Side-chain substitutions in a minibinder against bacterial adenosylmethionine decarboxylase

The target was bacterial adenosylmethionine decarboxylase, with the sequence: MDDTGYHYLIDAHVKHPTLLLDASRLKNIFAEALEGFSVLNFVDHKFGEGGGVTGLFLLAESHCSYHTYPESAYIAIDVFTCGREPSEIVPKLIDSLDCEHHVIRYQRRGTCAIPRALHGEPQAHCVEV

The starting design was a minibinder of 64 residues: SKERRRRIYERQLAAFKARLREDVEAYKELSGADPEEVEAEFEEFVAKVEEAFEEAIRKIDAEQ

Predicted complex (target, then binder):
Amino acid sequence: MDDTGYHYLIDAHVKHPTLLLDASRLKNIFAEALEGFSVLNFVDHKFGEGGGVTGLFLLAESHCSYHTYPESAYIAIDVFTCGREPSEIVPKLIDSLDCEHHVIRYQRRGTCAIPRALHGEPQAHCVEV
Amino acid sequence: SKERRRRIYERQLAAFKARLREDVEAYKELSGADPEEVEAEFEEFVAKVEEAFEEAIRKIDAEQ
């Protein structure tokens, strides 16, 4: 059984932090970036009067979420897929959010994420990341 | 398969809740907000998220 998942982590500063308070505009930006996917459901929440926005798009075998920190002009984005890489989502988001700085990290999850040197070991190991 | 897709959603829900808990704790520490009010907002949102995942699973179960 293939248990492989793919996780893209995007950390970004945006040029215009007021965008990070606007739940409706954020939903539209992400919905457009996800146009090629089958969206099954969406939920969001704005924490407190001046707090950030959290949103979650549920897709077929995938999800995309975001958490904003307007006081830092910062947004954290997670794209988690199974079986395939998302096409064009990341560049489109960076462009639409008007990011000033960004870092993209990519991780595999599942059996393949466990180092081969540990396969078949009789006991669990703690690995500093 | 439907069973594989269900397990994927269960894993995604758990990962999302763990991430959200980290964000909520950071917000409590950094904001001047009442931590009990923040926790109530978190619980309300988690309930919405859980319902969204259950609805997605129901859509999968209804596919034939």
């Amino acid at each position: 059984m293939d248990d492989t998942g793919y996780h893209y982590l995007i950390d970004a500063h945006v040029k215009h932090p007021t965008l990070l308070l606007d739940a409706s505009r954020l939903k539209n930006i992400f919905a457009e970036a996800l146009e090629g996917f089958s969206v099954l459901n969406f939920v969001d929440h704005k924490f407190g009067e001046g707090g950030g926005v959290t949103g979650l798009f549920l897709l077929a075998e995938s999800h995309c979420s975001y958490h904003t920190y307007p006081e830092s002009a910062y947004i954290a984005i997670d794209v988690f897929t199974c079986g395939r890489e998302p096409s064009e989502i990341v560049p489109k988001l960076i462009d639409s959010l008007d990011c000033e700085h960004h870092v993209i990290r990519y991780q595999r999850r599942g059996t393949c994420a466990i180092p081969r040197a540990l396969h078949g070991e009789p006991q669990a190991h703690c690995v500093e990341v | 398969s439907k069973e594989r897709r269900r397990r994927i959603y269960e894993r995604q829900l758990a990962a999302f809740k763990a991430r959200l808990r980290e964000d909520v704790e950071a917000y409590k520490e950094l904001s001047g907000a009442d931590p009990e009010e923040v926790e109530a907002e978190f619980e309300e949102f988690v309930a919405k998220v859980e319902e969204a995942f259950e609805e997605a699973i129901r859509k999968i179960d209804a596919e034939q």

The site lay mainly on the target's strands, where hydrophobic V43, L56 and L58 were joined by polar N41, T54, H63, H67 and Y69, with loops supplying F47, E61 and several glycines. The binder met this surface with two helices. All structures and effects on binding were computed by structure prediction, and none was measured. Each mutant was made from, and compared with, the parent sequence, meaning the best design at that point.

The first mutant, I8L/F53R, altered both helices. Binder I8 had rested against target E61 and C82, and binder F53 against target L56 and L58. Predicted binding was essentially unchanged, and neither substitution was kept. The leucine touched target D3 and C82, while the arginine only grazed target L58. The aromatic packing may have been dispensable, although one substitution could have offset the other.

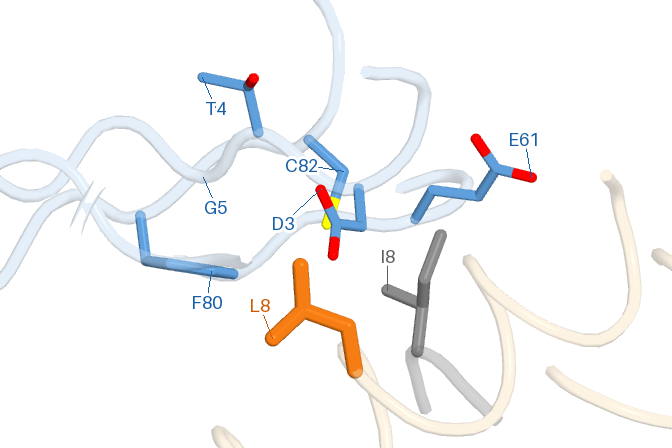
Binder I8L near target D3, E61 and C82, with the old side chain in gray, the new one in orange and target residues in blue. The close-ups each come from a single predicted structure, whose polar contacts are dashed; the text goes by what most predictions agree on, which may be fewer bonds.

A33S replaced an alanine in the binder's loop that had no consistent contact with the target. The mutant scored level with the parent sequence and was set aside. Serine likewise found no lasting partner, which probably explains the tolerance, although binder F16 lost its contact with target T54.

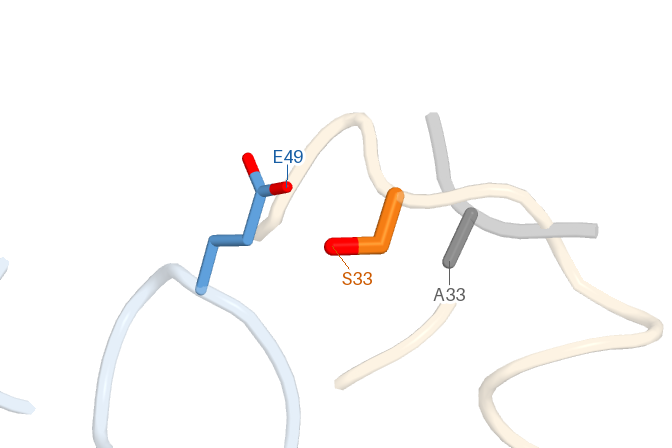
Binder A33S, shown with target E49.

In helix 1, F16L shrank a side chain that had lain across target T54, L56, S65 and H67. Predicted binding held steady, and phenylalanine was retained. Leucine reached only target L56. Binder V49 took the place of binder F53 against that same residue, and binder L20 lost contact with target F47.

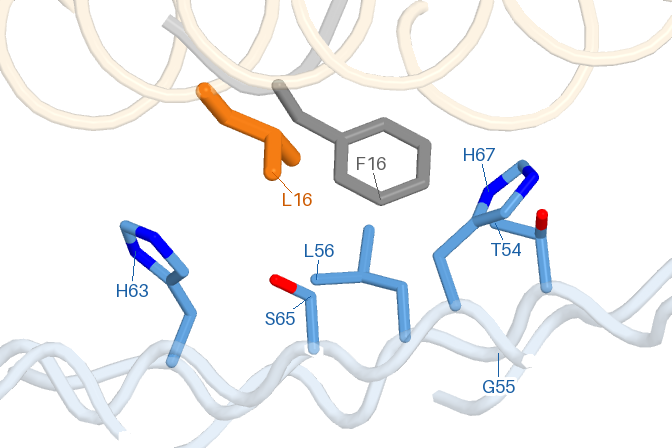
Binder F16L among target T54, L56, S65 and H67.

F16W put a larger ring in place of the same broadly packed phenylalanine. It scored about the same as the parent sequence and was not adopted. Tryptophan also touched only target L56, which binder V49 again reached, while contacts with target F47, Y69 and G51 lapsed elsewhere. The position seemed to accept hydrophobic side chains of several sizes, though the contacts did not explain why the losses cost so little.

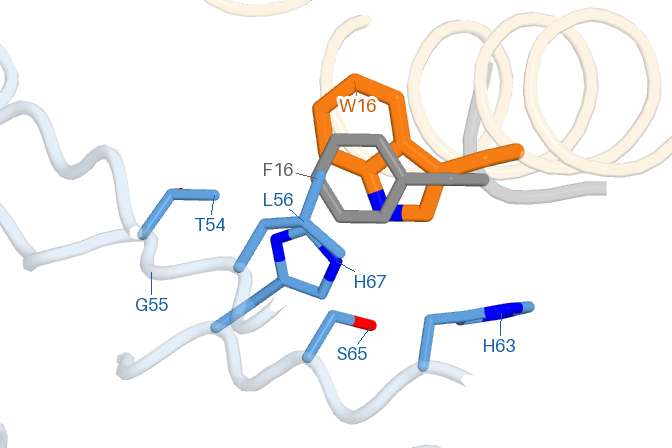
Binder F16W among target T54, L56, S65 and H67.

E55K reversed the charge of a helix 2 glutamate that had been hydrogen-bonded to target N41. There was no appreciable change in predicted binding, so glutamate stayed. Lysine scarcely reached that asparagine, and binder K59 lost its bond to the backbone of target L40, suggesting that these polar contacts contributed little.

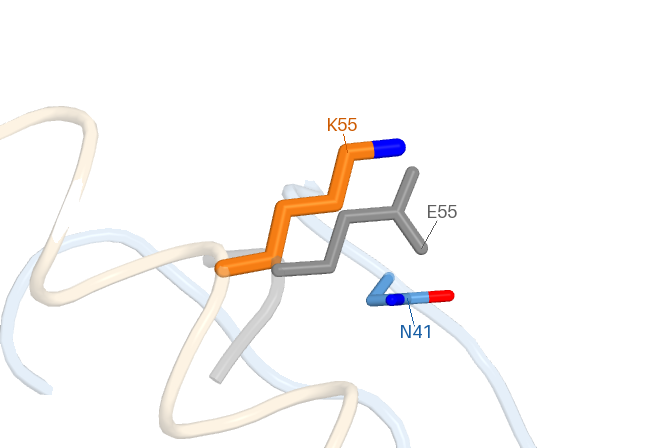
Binder E55K beside target N41.

A52I enlarged a helix 2 alanine that had touched target N41 and hydrogen-bonded to it through the binder backbone. The mutant scored far above the parent sequence and replaced it. Isoleucine still lay against target N41 but also reached V43 and L58. Its branched hydrocarbon probably covered a hydrophobic patch that a methyl group had left open. Elsewhere, binder Y9 gained packing against target L58 and binder Q12 bonded to the backbone of target E61, while binder K59 lost its bond to target L40.

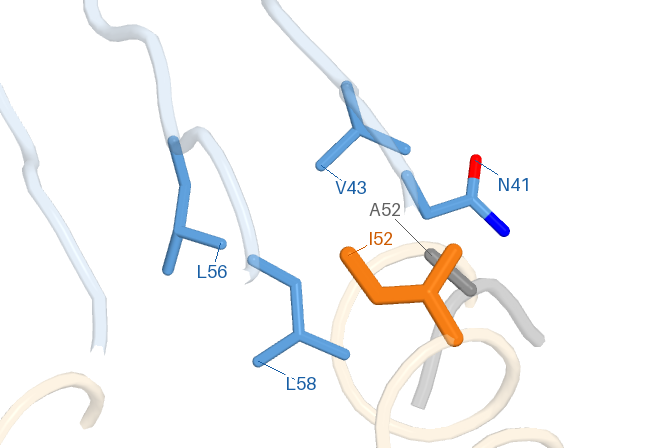
Binder A52I with target N41, V43, L56 and L58.

I8N introduced an amide where the helix 1 isoleucine had contacted target E61 and C82. Predicted binding was unchanged, and the substitution was not carried forward. Asparagine hydrogen-bonded to the backbone of target E61, and binder Q12 gained a bond to the backbone of target H63. These polar contacts may have compensated for lost packing, or the position may simply have mattered little.

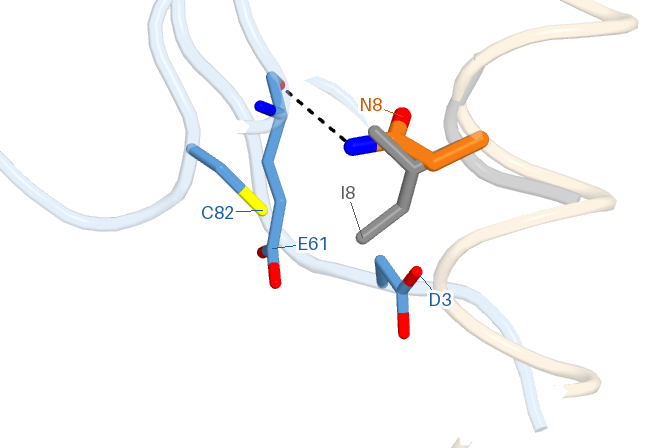
Binder I8N near target D3, E61 and C82.

Q12L/E41N changed a polar residue on each helix. Binder Q12 had sat against target S62, H63 and F80, with hydrogen bonds to H63 and the E61 backbone. Binder E41 had lain against target H45 and F47 and bonded to the G48 backbone. The pair scored below the parent sequence and was dropped. Both new side chains preserved the packing but lost the hydrogen bonds. That loss was the likely cost, though it could not be assigned to either position.

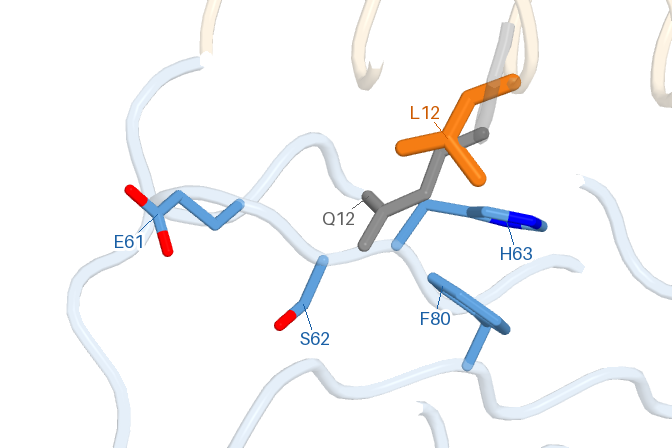
Binder Q12L with target E61, S62, H63 and F80.

D23W/F45L added an aromatic side chain to helix 1 and removed one from helix 2. The aspartate had touched and hydrogen-bonded to target H67 and Y69, and the phenylalanine had covered target V43, D44, H45 and T54. Predicted binding improved, and both substitutions entered the parent sequence. Tryptophan spread over target F47, G52, H67 and Y69 and bonded to the T68 backbone, while leucine settled against target H45, F47 and T54. Among other gains, binder K48 bonded to the backbone of target D44. Fuller packing around target F47 may have helped, but neither substitution was tested alone.

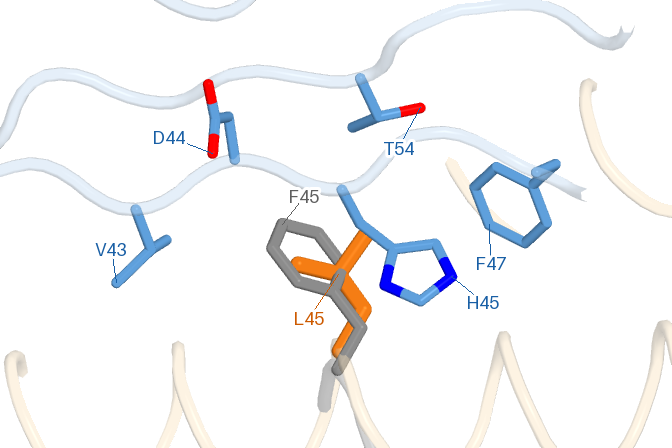
Binder F45L with target V43, D44, H45, F47 and T54.

K48R exchanged one basic residue for another on helix 2, where lysine had touched target V43 and bonded to the D44 backbone. This mutant scored above the parent sequence and was carried forward. Arginine had the same partners, so its own contacts did not explain the gain. Binder R19 newly touched target H67, and binder V49 reached target V43, perhaps reflecting closer seating of the helices.

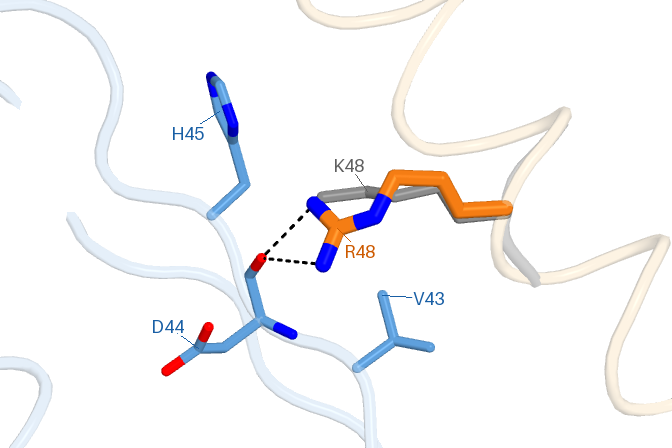
Binder K48R beside target V43, D44 and H45.

Q12R/R48H replaced that arginine, with its contacts to target V43 and D44, and the glutamine that engaged target E61, S62, H63 and F80. Predicted binding was greatly reduced, and the mutant was discarded. Binder R12 kept the backbone bond to target E61 but otherwise only leaned on H63, and binder H48 hardly reached target V43. Binder F16 and R19 also parted from target H67, and binder V49 from target V43. Arginine may have been too long for one site, or histidine too short for the other, and the effects could not be separated.

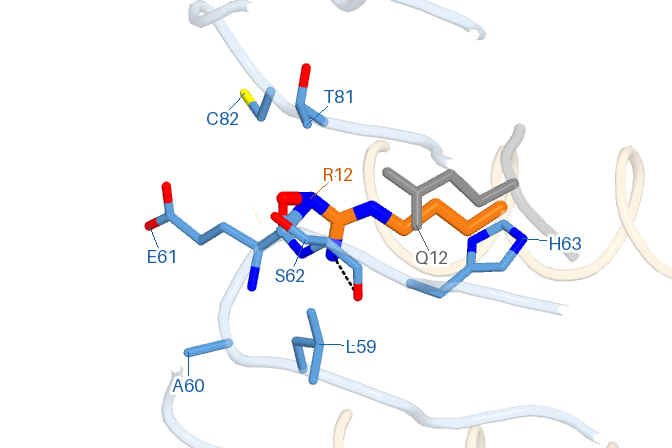
Binder Q12R near target E61, S62, H63 and C82.

L20P substituted a helix 1 leucine that had nestled against target F47, T54 and H67. The mutant scored far below the parent sequence, and leucine was kept. Proline made no stable contact with the target, binder F16 lost target T54 and H67, and binder R19 also lost that histidine, although binder F53 gained target H63. Proline lacks the backbone amide hydrogen that a helix uses, so it probably distorted helix 1 as well as removing hydrophobic packing.

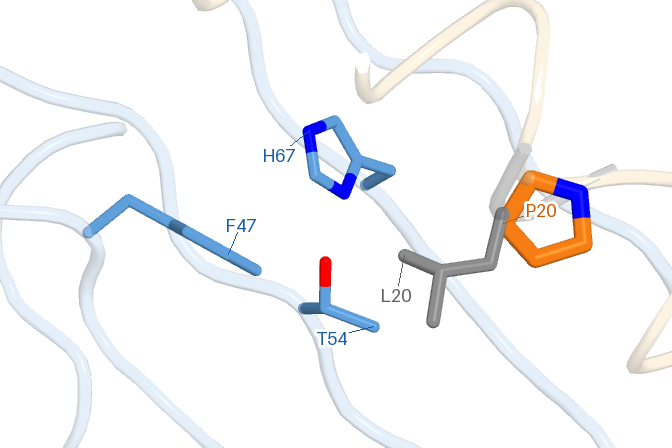
Binder L20P with target F47, T54 and H67.

W23T placed a small hydroxyl-bearing residue where tryptophan had covered target F47, G52, H67 and Y69 and bonded to the T68 backbone. Predicted binding was improved, making this the new parent sequence. Threonine touched target H67 and Y69 and hydrogen-bonded to the latter. One turn along the helix, binder Y27 exchanged a bond to the backbone of target F47 for bonds to those of G52 and T68. The smaller residue probably made room for this tyrosine to take over contacts that tryptophan had held.

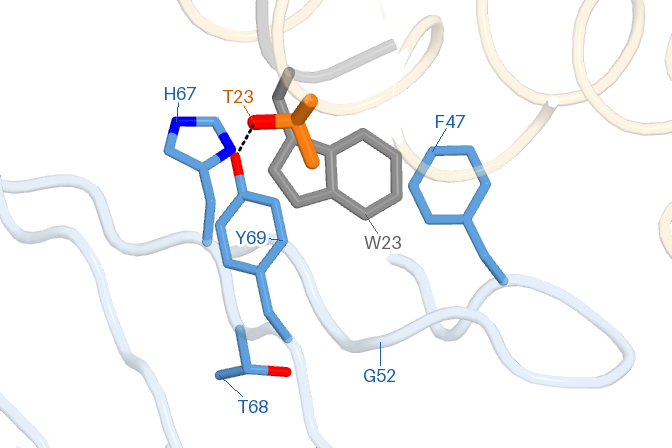
Binder W23T among target F47, G52, H67, T68 and Y69.

R19K shortened a helix 1 side chain that had lain against target H67 and formed a salt bridge with D78. The mutant scored on a par with the parent sequence, which was retained. Lysine kept the histidine contact without the salt bridge, implying that the ion pair added little.

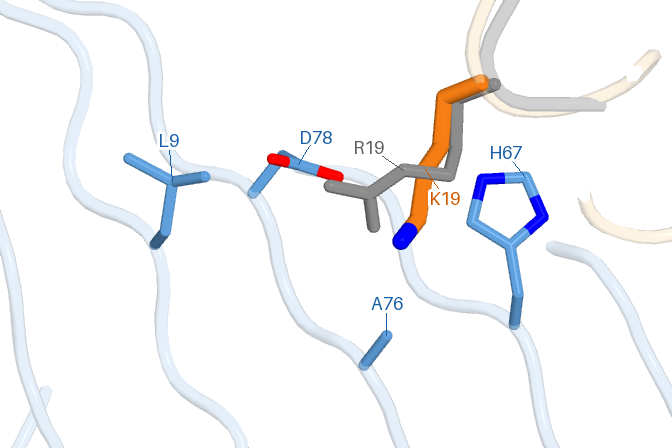
Binder R19K near target H67 and D78.

In V24I/L45M, the helix 1 valine had touched target F47, and the helix 2 leucine had touched target H45, F47 and T54. Predicted binding stayed much the same, and neither substitution was adopted. Isoleucine remained on target F47, whereas methionine lay across target V43, D44, H45 and T54. Both positions appeared to tolerate conservative hydrophobic exchanges, at least in combination.

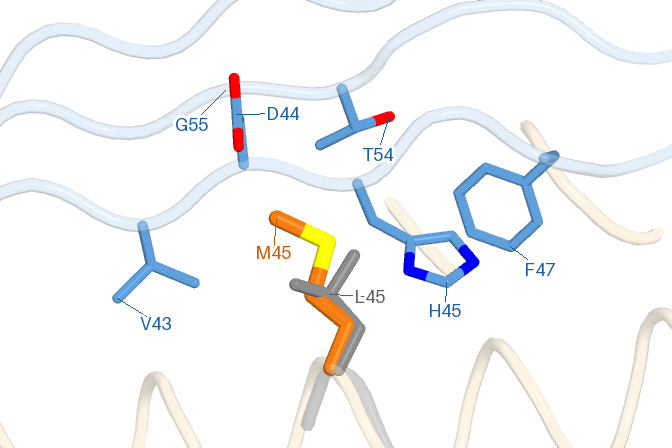
Binder L45M with target V43, D44, H45, F47 and T54.

I52Q put a polar side chain where the helix 2 isoleucine had contacted target N41, V43 and L58. It reduced predicted binding and was rejected. Glutamine hydrogen-bonded to target N41 and still touched V43, but no longer reached L58. Alanine had also missed that leucine, supporting the inference that hydrophobic coverage mattered more here than a hydrogen bond.

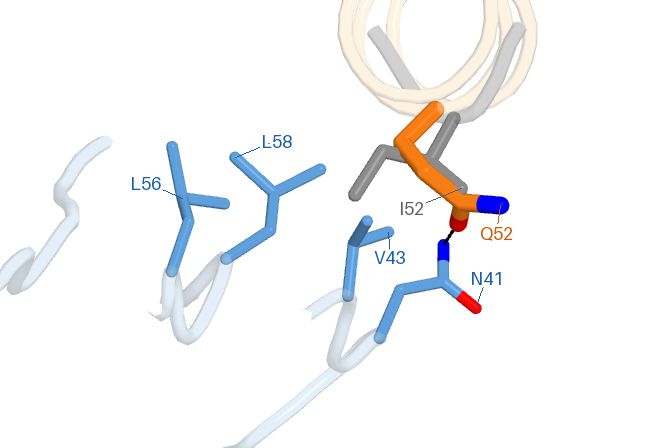
Binder I52Q with target N41, V43, L56 and L58.

E41I replaced the helix 2 glutamate that had rested on target H45 and F47 and hydrogen-bonded to H45 and the G48 backbone. The mutant scored below the parent sequence and was not kept. Isoleucine preserved the packing without those bonds, and binder Y27 shifted from target G52 to G48. The carboxylate's hydrogen bonds therefore seemed useful, consistent with the earlier result for Q12L/E41N.

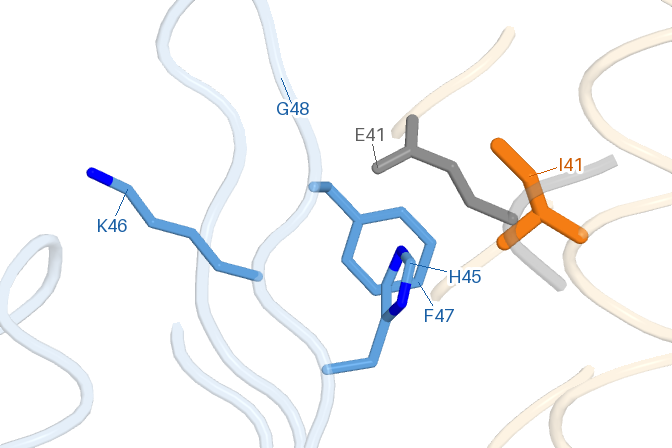
Binder E41I beside target H45, F47 and G48.

The best design overall carried D23T/F45L/K48R/A52I, scored far above the starting design and had a confidently predicted interface. Its sequence was: SKERRRRIYERQLAAFKARLRETVEAYKELSGADPEEVEAEFEELVARVEEIFEEAIRKIDAEQ

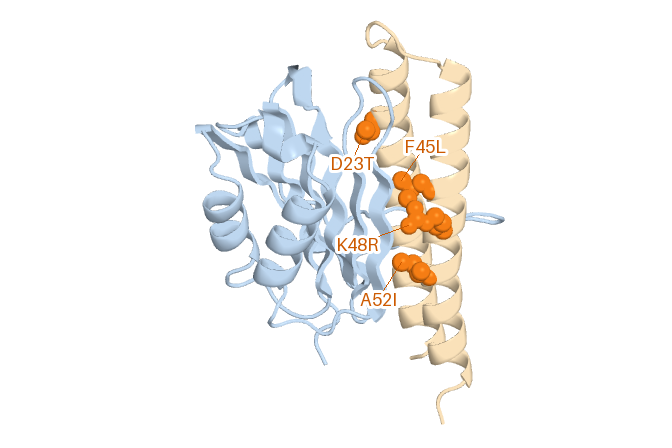
The whole final complex, with the target in pale blue, the binder in pale orange and side chains that differ from the start as orange spheres.

Taken together, the predictions favored a hydrophobic binding face supported by well-placed hydrogen bonds. On binder helix 2, they favored isoleucine at position 52 to cover target V43 and L58, arginine at binder position 48 against the target D44 backbone, and glutamate at binder position 41 for target H45 and G48. On helix 1, they favored L20 against target F47, T54 and H67, a small polar threonine at position 23 beside binder Y27, and probably glutamine at position 12, although it was never changed alone. Binder positions 16, 24 and 45 accepted other hydrophobic residues, while 8, 19, 33 and 55 tolerated the substitutions tried. The changes to avoid were proline within helix 1, alanine or glutamine at position 52, loss of hydrogen bonding at position 41, and the combination Q12R/R48H.